# Nanobody design against a DUF2622 domain-containing protein

The target is a DUF2622 domain-containing protein from the Parcubacteria group.

Target sequence: MKSYTVRIELQNSVLGDYEPLHAAMESAGFRKFIISDQGIKYKLPNGEYNISGNFDRATILSLSKNAVTTTNKNAEILVTESSGRTWANLKVIK

Starting nanobody, numbered sequentially along the chain: QVQLVESGGGLVQAGGTLKLSCAASGSISSIYVLAWYRQAPGKQRELVASILNGGFTYYADSVKGRFTISKDNAENTLYLRMNSLKPEDTAVYYCKALRVLRGSVNLYWGQGTQVTVSS

Backbone model:
């Protein structure tokens, strides 16, 4: 079981272009939140996604590229396999 | 190639129920995600619900508690049971498959089925 953080920046985008990206990423098993050790969900910054699974980095990149096609935009995509994450000032969500 | 054929759309009164079907055929063994999208007149196509090959589901907030996604592996058919329908649910509903095979990711869409909810 591996955890991944994916950063996507859409090029030449307006605010509304990220909503179809978020939906497509969610449908592929990515989440816009991370869960703390206490079980609290925190919303990730816009353009950042969380997924855990038995995938390699190349597969996570391919899934992310597919989601980007739903936006009709070019994007910068960075896939990071995470050994841990820490944060400040993220909003709590239910 | 994967082919998707939707059926089950129609006209229904508000509060009613419909069950949509999406029959999948072709090279379907490596489908990772099956999903329902919808597009209302003048609006962008939006994700309604999805199911991963491991059984995990996603629902848009606007349909949680009212819609249920499911699949029948023996018949290779995706379903969307829609309860408590509202006029706002009026749209063309599309089936989508995302196939993952040896690192390659391919996307397939159906032709859509019309759902009209009258008040």
């Amino acid at each position: 079981m591996k955890s991944y953080t994916v950063r996507i920046e859409l090029q030449n985008s307006v605010l509304g272009d990220y909503e179809p990206l978020h939906a497509a990423m969610e449908s592929a098993g990515f989440r816009k939140f991370i869960i703390s050790d206490q079980g609290i969900k925190y919303k990730l910054p816009n353009g950042e996604y969380n997924i855990s699974g038995n995938f390699d980095r190349a597969t996570i990149l391919s899934l992310s590229k597919n989601a980007v096609t739903t936006t009709n935009k070019n994007a910068e995509i960075l896939v990071t396999e995470s050994s841990g994450r820490t944060w400040a000032n993220l909003k709590v969500i239910k | 190639q994967v082919q998707l054929v939707e059926s089950g759309g129609g006209l229904v009164q508000a509060g009613g129920t419909l069950k949509l079907s999406c029959a999948a055929s072709g090279s379907i063994s490596s489908i990772y995600v099956l999903a329902w999208y919808r597009q209302a007149p003048g609006k962008q196509r939006e994700l309604v619900a999805s199911i991963l090959n491991g059984g995990f589901t996603y629902y848009a907030d606007s349909v949680k508690g009212r819609f249920t996604i499911s699949k029948d592996n023996a018949e290779n058919t995706l379903y969307l049971r829609m309860n408590s329908l509202k006029p706002e649910d009026t749209a063309v509903y599309y089936c989508k498959a995302l196939r993952v095979l040896r690192g390659s990711v391919n996307l397939y869409w159906g032709q859509g089925t019309q759902v009209t909810v009258s008040s």

All structures and outcomes below were computed, so effects on binding are predictions rather than measurements.

Round 1. L52Y/G103K scored below the starting sequence, which served as the first parent. Binder L52, in CDR2, had rested against target A28, while G103, in CDR3, only grazed target T59 and S62. The variant could not be placed on the target with confidence. Both replacements added bulk near the target surface, so crowding was plausible, but their effects could not be separated.

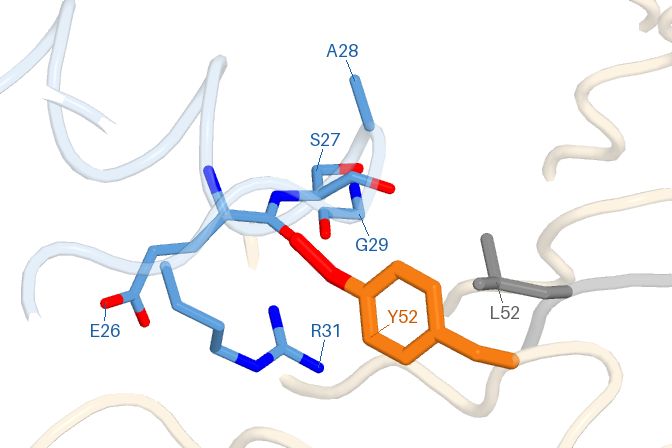
L52Y near target E26, S27, A28, G29 and R31, with the old side chain in gray, the new one in orange and target residues in blue. Each close-up shows one of several predicted models, with close polar atoms joined by dashes; a bond that most other predictions lack is treated as absent in the text.

Round 2. V33S also scored below the parent sequence. This CDR1 valine had made only marginal contact with target S27 and A28, yet the smaller, polar serine left the complex without a reliable pose. Those faint contacts did not explain the loss.

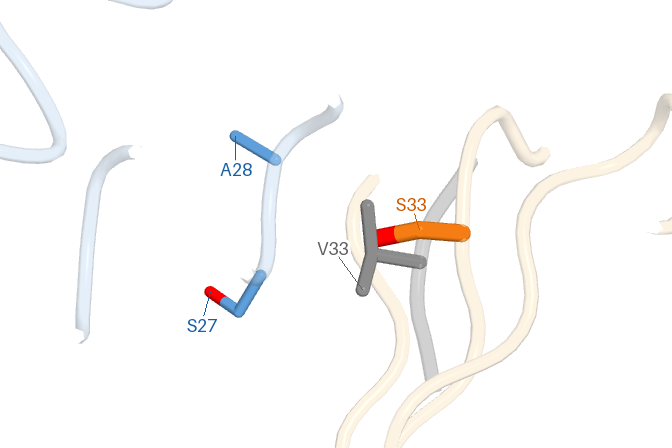
V33S beside target S27 and A28.

Round 3. With S50F, the design scored below the parent sequence. Binder S50, in CDR2, had sat against target S27 and hydrogen-bonded to its backbone. Phenylalanine has no hydroxyl to make that bond and was probably too large for the space. No dependable binding mode emerged.

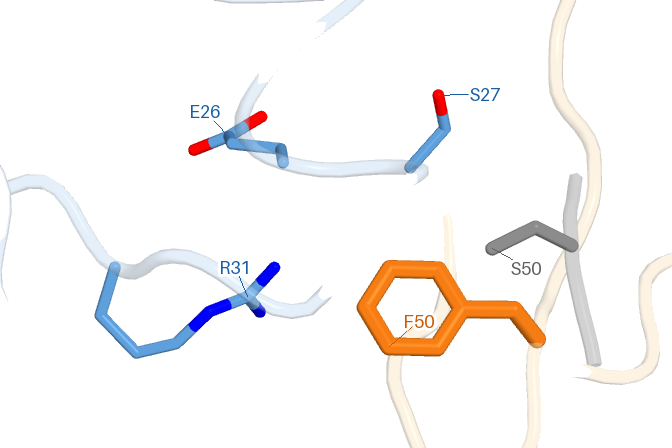
S50F with target E26, S27 and R31.

Round 4. V33I/G103S/V105T scored about level with the parent sequence and was not kept. Binder I33 made fuller contact with target A28 than valine had. S103 formed a hydrogen bond to target D56, and T105, similar in shape to valine, stayed against target S62. The added contacts brought no net predicted benefit.

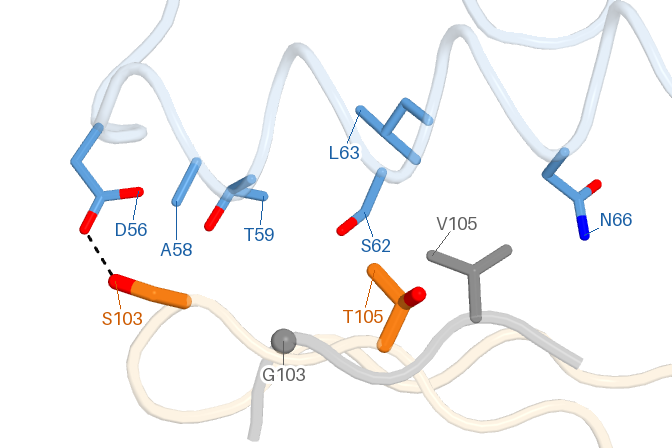
G103S and V105T among target D56, A58, T59, S62, L63 and N66.

Round 5. S50A/Y58F/V105I scored below the parent sequence. In the binder, S50 had bonded to the backbone of target S27, Y58 in CDR2 had lain against target E26, and V105 in CDR3 against target S62. The replacements removed two hydroxyls and enlarged a hydrophobic side chain. The resulting pose was too uncertain to show which change mattered.

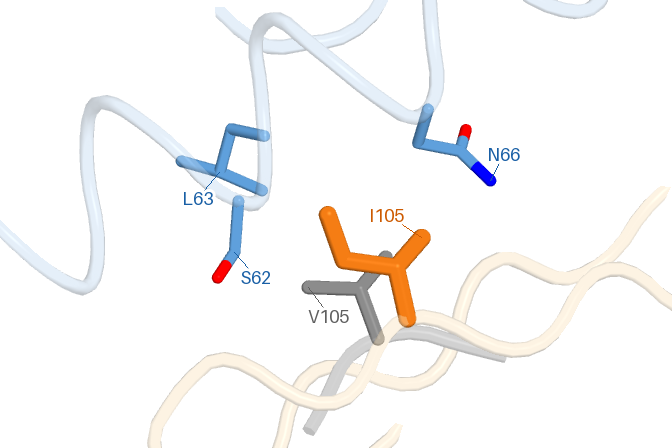
V105I near target S62, L63 and N66, with the variant laid onto the earlier design's pose.

Round 6. F56D scored above the parent sequence and replaced it. The CDR2 phenylalanine had no consistent partner, whereas the aspartate just reached target R31, a loop residue. Binder V33 also settled against target A28, and L52 against target G29. Exchanging an unused hydrophobic ring for a negative charge near an arginine probably helped, although no salt bridge was seen.

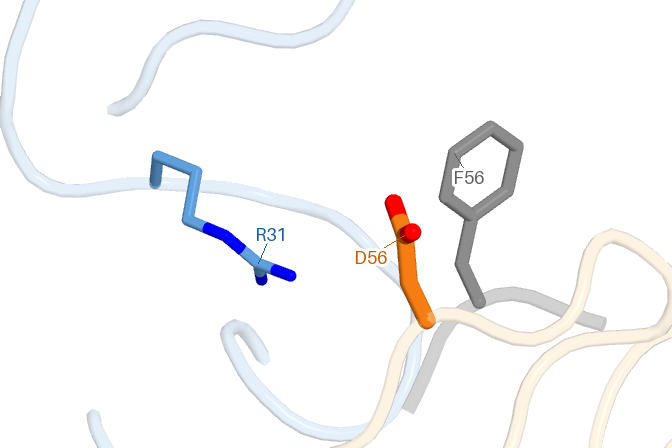
F56D beside target R31.

Round 7. Y32D scored below the new parent sequence. Binder Y32, in CDR1, had hydrogen-bonded to the backbone of target A28 while touching A28, F55 and L63. The short, charged aspartate retained only F55, and the binder shifted. Its L52 now met target I51 and F55, and its N53 bonded to the backbone of target N54. However, framework L47 left target A23 and S27, and S50 lost its hydrogen bond. The tyrosine appeared to hold the binder in register.

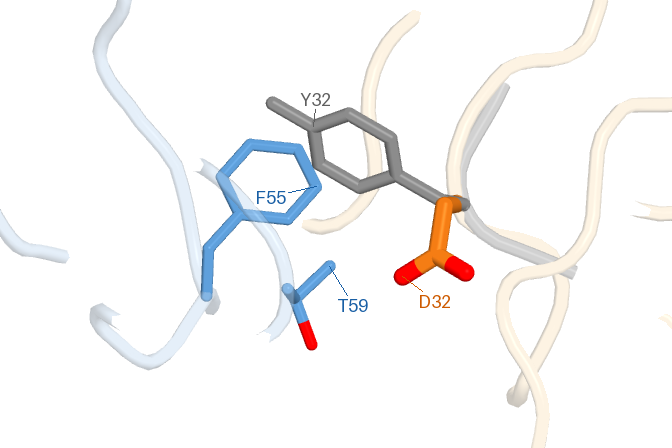
Y32D near target F55 and T59, with the old binder laid onto the new pose.

Round 8. Y58R scored far below the parent sequence. The binder's tyrosine had covered A23 and E26 on a target helix, and with arginine the complex had no trustworthy pose. Although arginine might seem a match for E26, it removed a flat contact surface and may have brought positive charge too close to target R31.

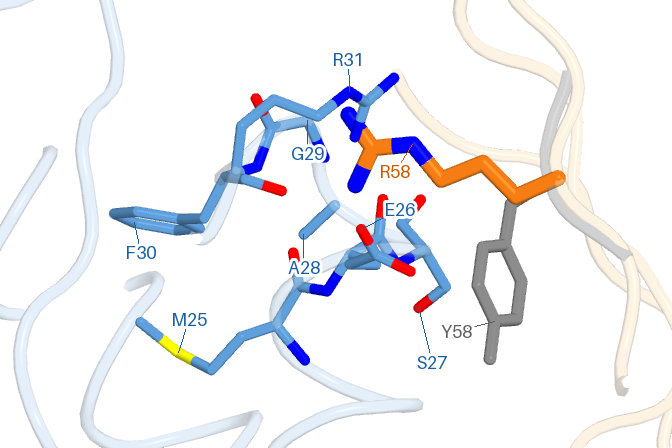
Y58R with target residues M25 through R31, the variant laid onto the earlier design's pose.

Round 9. N53S/L107N scored above the parent sequence, and both replacements were carried forward. Binder position 53, in CDR2, had no regular target contact before or after. In CDR3, L107 had leaned against target N66, and N107 hydrogen-bonded to it instead, while V33 lost its hold on target A28. Pairing two amides was a plausible source of the gain, but N107 was not tested alone.

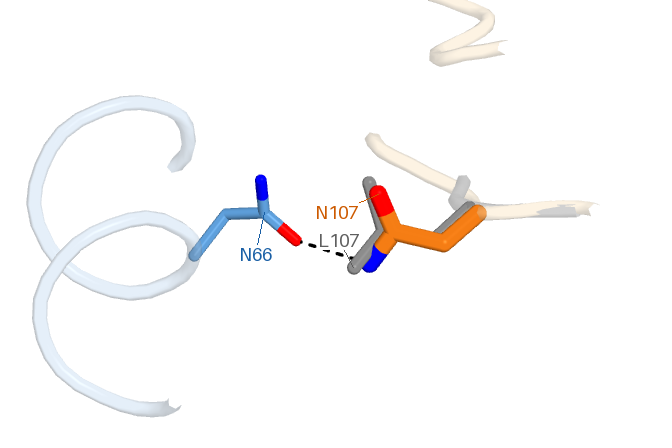
L107N beside target N66.

Round 10. Y32A/L52I/D56W scored far below the parent sequence, and the binder's placement became uncertain. Alanine removed the ring and hydroxyl that had engaged target A28, F55 and L63. Isoleucine reshaped the side chain lying over target A28 and G29, and tryptophan removed the negative charge near target R31. Round 7 made the loss of Y32 a likely contributor, though no single replacement could be blamed.

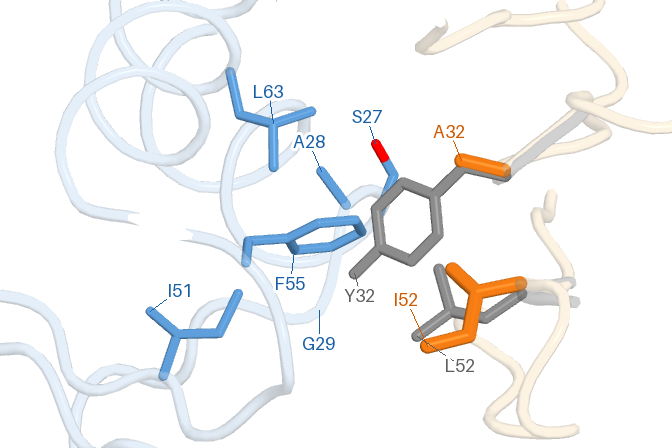
L52I and Y32A with target S27, A28, G29, I51, F55 and L63, the variant laid onto the earlier design's pose.

Round 11. S53N/D56Y/N107L likewise scored far below the parent sequence, with no credible pose. It gave up the amide that had bonded to target N66 and the acid near target R31. Because binder positions 53 and 107 had simply reverted, the variant differed from the round 6 design only by D56Y. That comparison suggested that aspartate suited this position better than tyrosine.

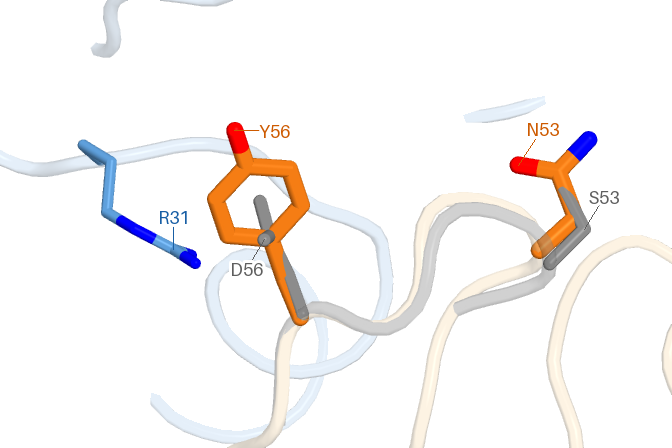
D56Y and S53N with target R31, the variant laid onto the earlier design's pose.

Round 12. On its own, Y32N scored far below the parent sequence. Asparagine can form hydrogen bonds, but it lacks the reach and aromatic face with which binder Y32 had spanned target A28, F55 and L63. The binding mode was left unresolved. Together with Y32D, this suggested that a short polar side chain was inadequate here, whether charged or neutral.

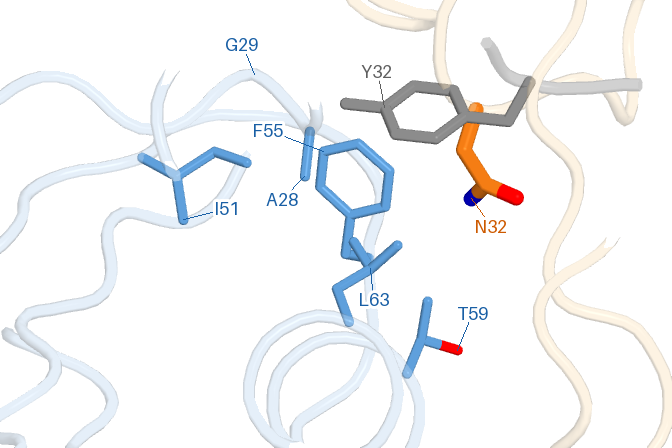
Y32N among target A28, G29, I51, F55, T59 and L63.

Round 13. V33S/L52I/N106Y scored above the parent sequence and took its place. Binder S33 hydrogen-bonded to the backbone of target S27, which valine had only brushed. I52 kept target G29 but released A28, and CDR3 position 106 still had no lasting contact. Elsewhere, framework Y37 bonded to target S27, D56 formed a salt bridge with target R31, and L98 reached target A28. Binder S50 lost its hydrogen bond, and Y58 its contact with target S27. The rearranged polar network may explain the gain, but no replacement was isolated. V33S had scored lower alone in round 2, so its effect probably depended on the surrounding sequence.

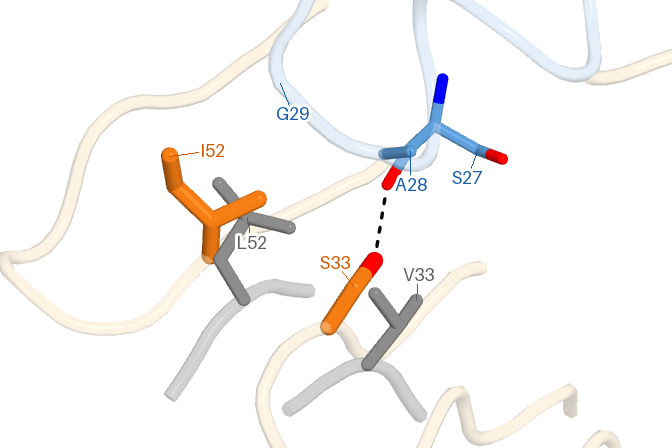
L52I and V33S beside target S27, A28 and G29.

Round 14. Despite being chemically conservative, L98I/V100I scored far below the parent sequence. In CDR3, L98 had touched both target A28 and L63, but I98 kept only A28. I100 retained the valine's contact with target F55 and added L63. Branching closer to the backbone at 98, or extra bulk at 100, may have spoiled a close fit. The contacts alone did not account for so large a drop.

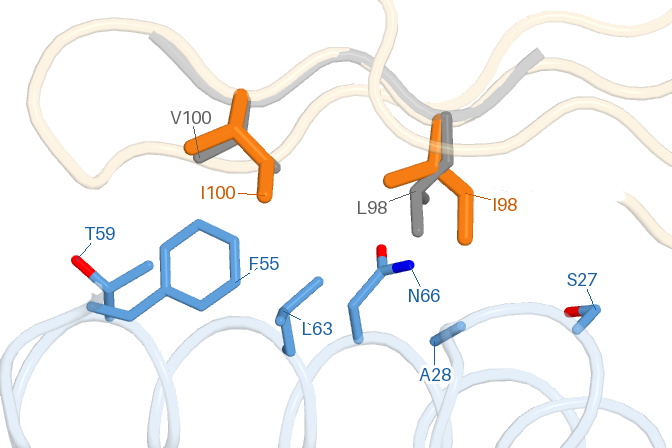
L98I and V100I with target S27, A28, F55, T59, L63 and N66.

Round 15. D56T/Y58L/N107Y scored far below the parent sequence. The binder lost its salt bridge to target R31, its ring against target E26 and its hydrogen bond to target N66. It adopted a different pose, with T56 against target L63, L58 over target A28 and G29, and Y107 skimming target A23. The three original side chains may jointly have helped set its orientation.

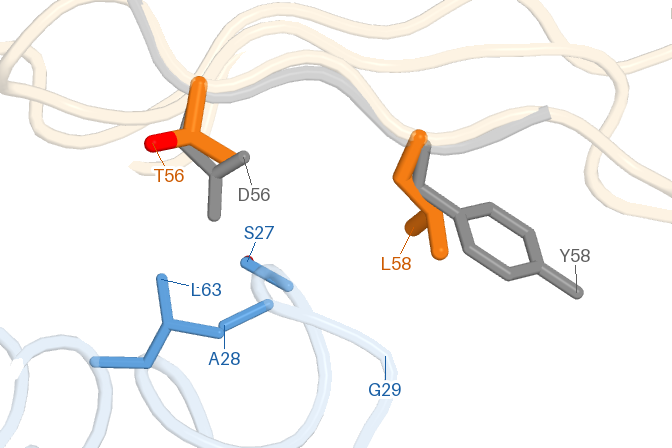
Y58L and D56T with target S27, A28, G29 and L63, the old binder laid onto the new pose.

Round 16. The combination S33G/L98V/G103I scored far below the parent sequence. Binder G33 had no hydroxyl to bond with target S27, and the shorter V98 no longer held target A28 or L63. I103 preserved the glycine's backbone hydrogen bond to target S62 and added contact with target A58, while the backbone of binder R102 bonded to target T59. These gains apparently could not offset the losses around S27 and A28.

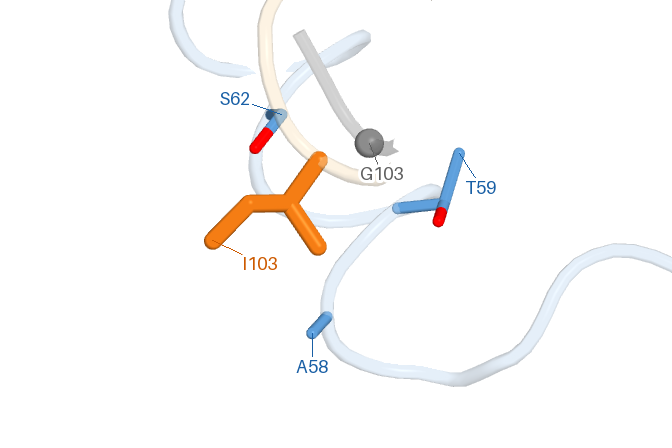
G103I near target A58, T59 and S62.

Round 17. S33A/Y58R scored far below the parent sequence. Binder A33 could not make the serine's hydrogen bond and only grazed target S27. R58 still lay against target E26 but also pressed on R31, bringing two positive charges together. Binder Y37 lost its bond to target S27, and L98 lost target L63. Repulsion would also fit round 8, though the missing hydroxyl may have contributed here.

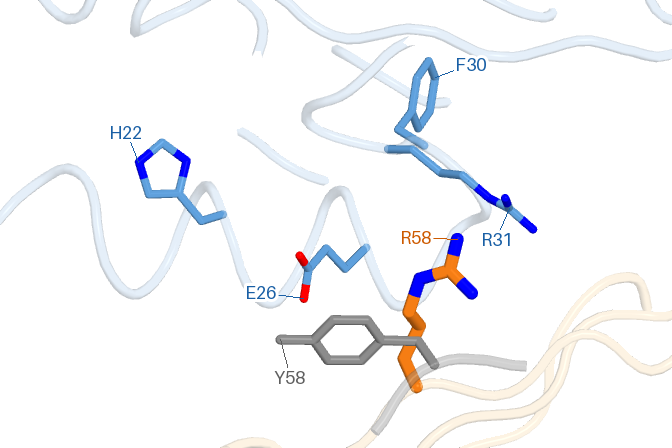
Y58R among target H22, E26, F30 and R31.

Round 18. The single replacement I52E scored far below the parent sequence. The binder's isoleucine had covered target G29, whereas glutamate found no stable partner. A glycine offers no side chain to pair with a charge, so this spot probably favored a compact nonpolar group lying against the backbone.

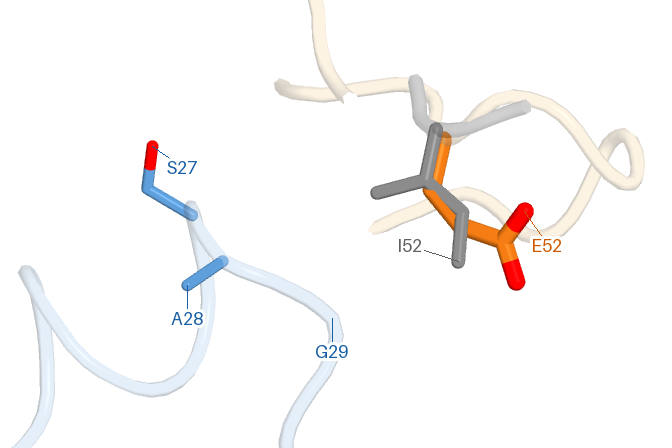
I52E beside target S27, A28 and G29.

Round 19. Y32L/L98P scored far below the parent sequence. Binder L32 touched target I51 and F55 but lost A28, L63 and the tyrosine's hydrogen bond. P98 lost both of the leucine's partners, and V100 left target F55. Around target S27, binder S50 moved away and bonded to the E26 backbone, Y37 came to rest against S27, and S33 against A28. Removing both side chains that bridged A28 and L63 probably outweighed these adjustments.

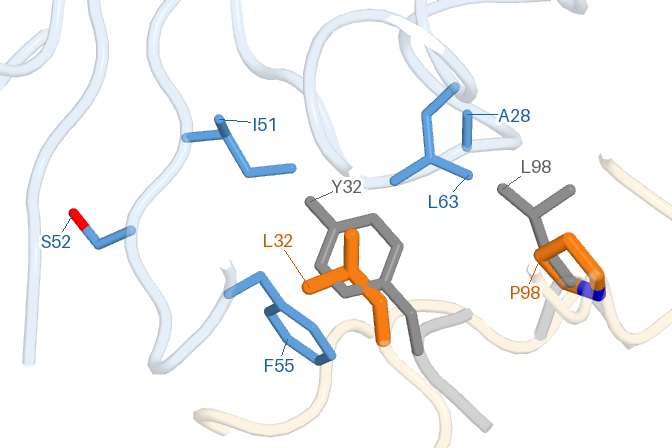
Y32L and L98P with target A28, I51, S52, F55 and L63, the old binder laid onto the new pose.

The best design was the one from round 13, carrying V33S/L52I/N53S/F56D/N106Y/L107N. It scored far above the starting sequence, and its interface was predicted with moderate confidence.

Final sequence: QVQLVESGGGLVQAGGTLKLSCAASGSISSIYSLAWYRQAPGKQRELVASIISGGDTYYADSVKGRFTISKDNAENTLYLRMNSLKPEDTAVYYCKALRVLRGSVYNYWGQGTQVTVSS

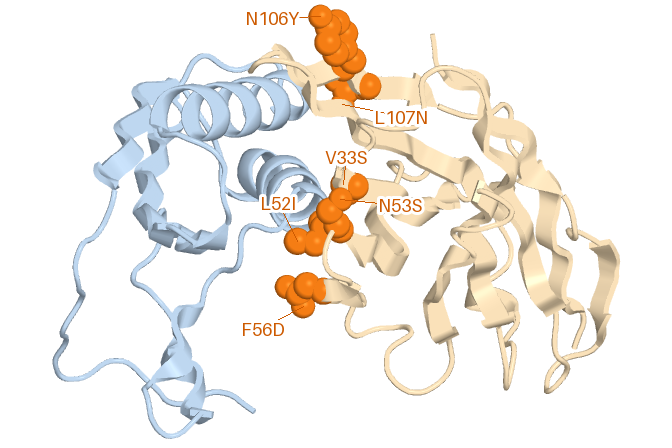
The whole final complex, with the target in pale blue, the binder in pale orange and side chains that differ from the start as orange spheres.

The predictions favored a binder that covered the hydrophobic patch formed by target A28, F55 and L63. Binder Y32 touched all three and hydrogen-bonded to the A28 backbone, and every variant that replaced it scored lower. L98 and V100 completed the cover, and variants that reshaped or shortened L98 fared poorly, though always alongside other replacements. Nearby, target G29 was best matched by an aliphatic side chain, leucine or isoleucine, at binder position 52.

Around that patch, the predictions favored specific polar partners. Binder D56 paired with target R31, S33 and Y37 bonded to target S27, N107 to target N66, and the G103 backbone to target S62. Of these, only D56 was shown to help as a single replacement. Binder L47, a small residue at 50 and the Y58 ring lined the helix carrying target A23, E26 and S27, while V105 lay against target S62, L63 and N66. The changes to avoid, by these predictions, were short polar residues at binder position 32, a bulky ring at 50, an acid at 52, aromatic residues in place of D56, and arginine at 58, close to target R31.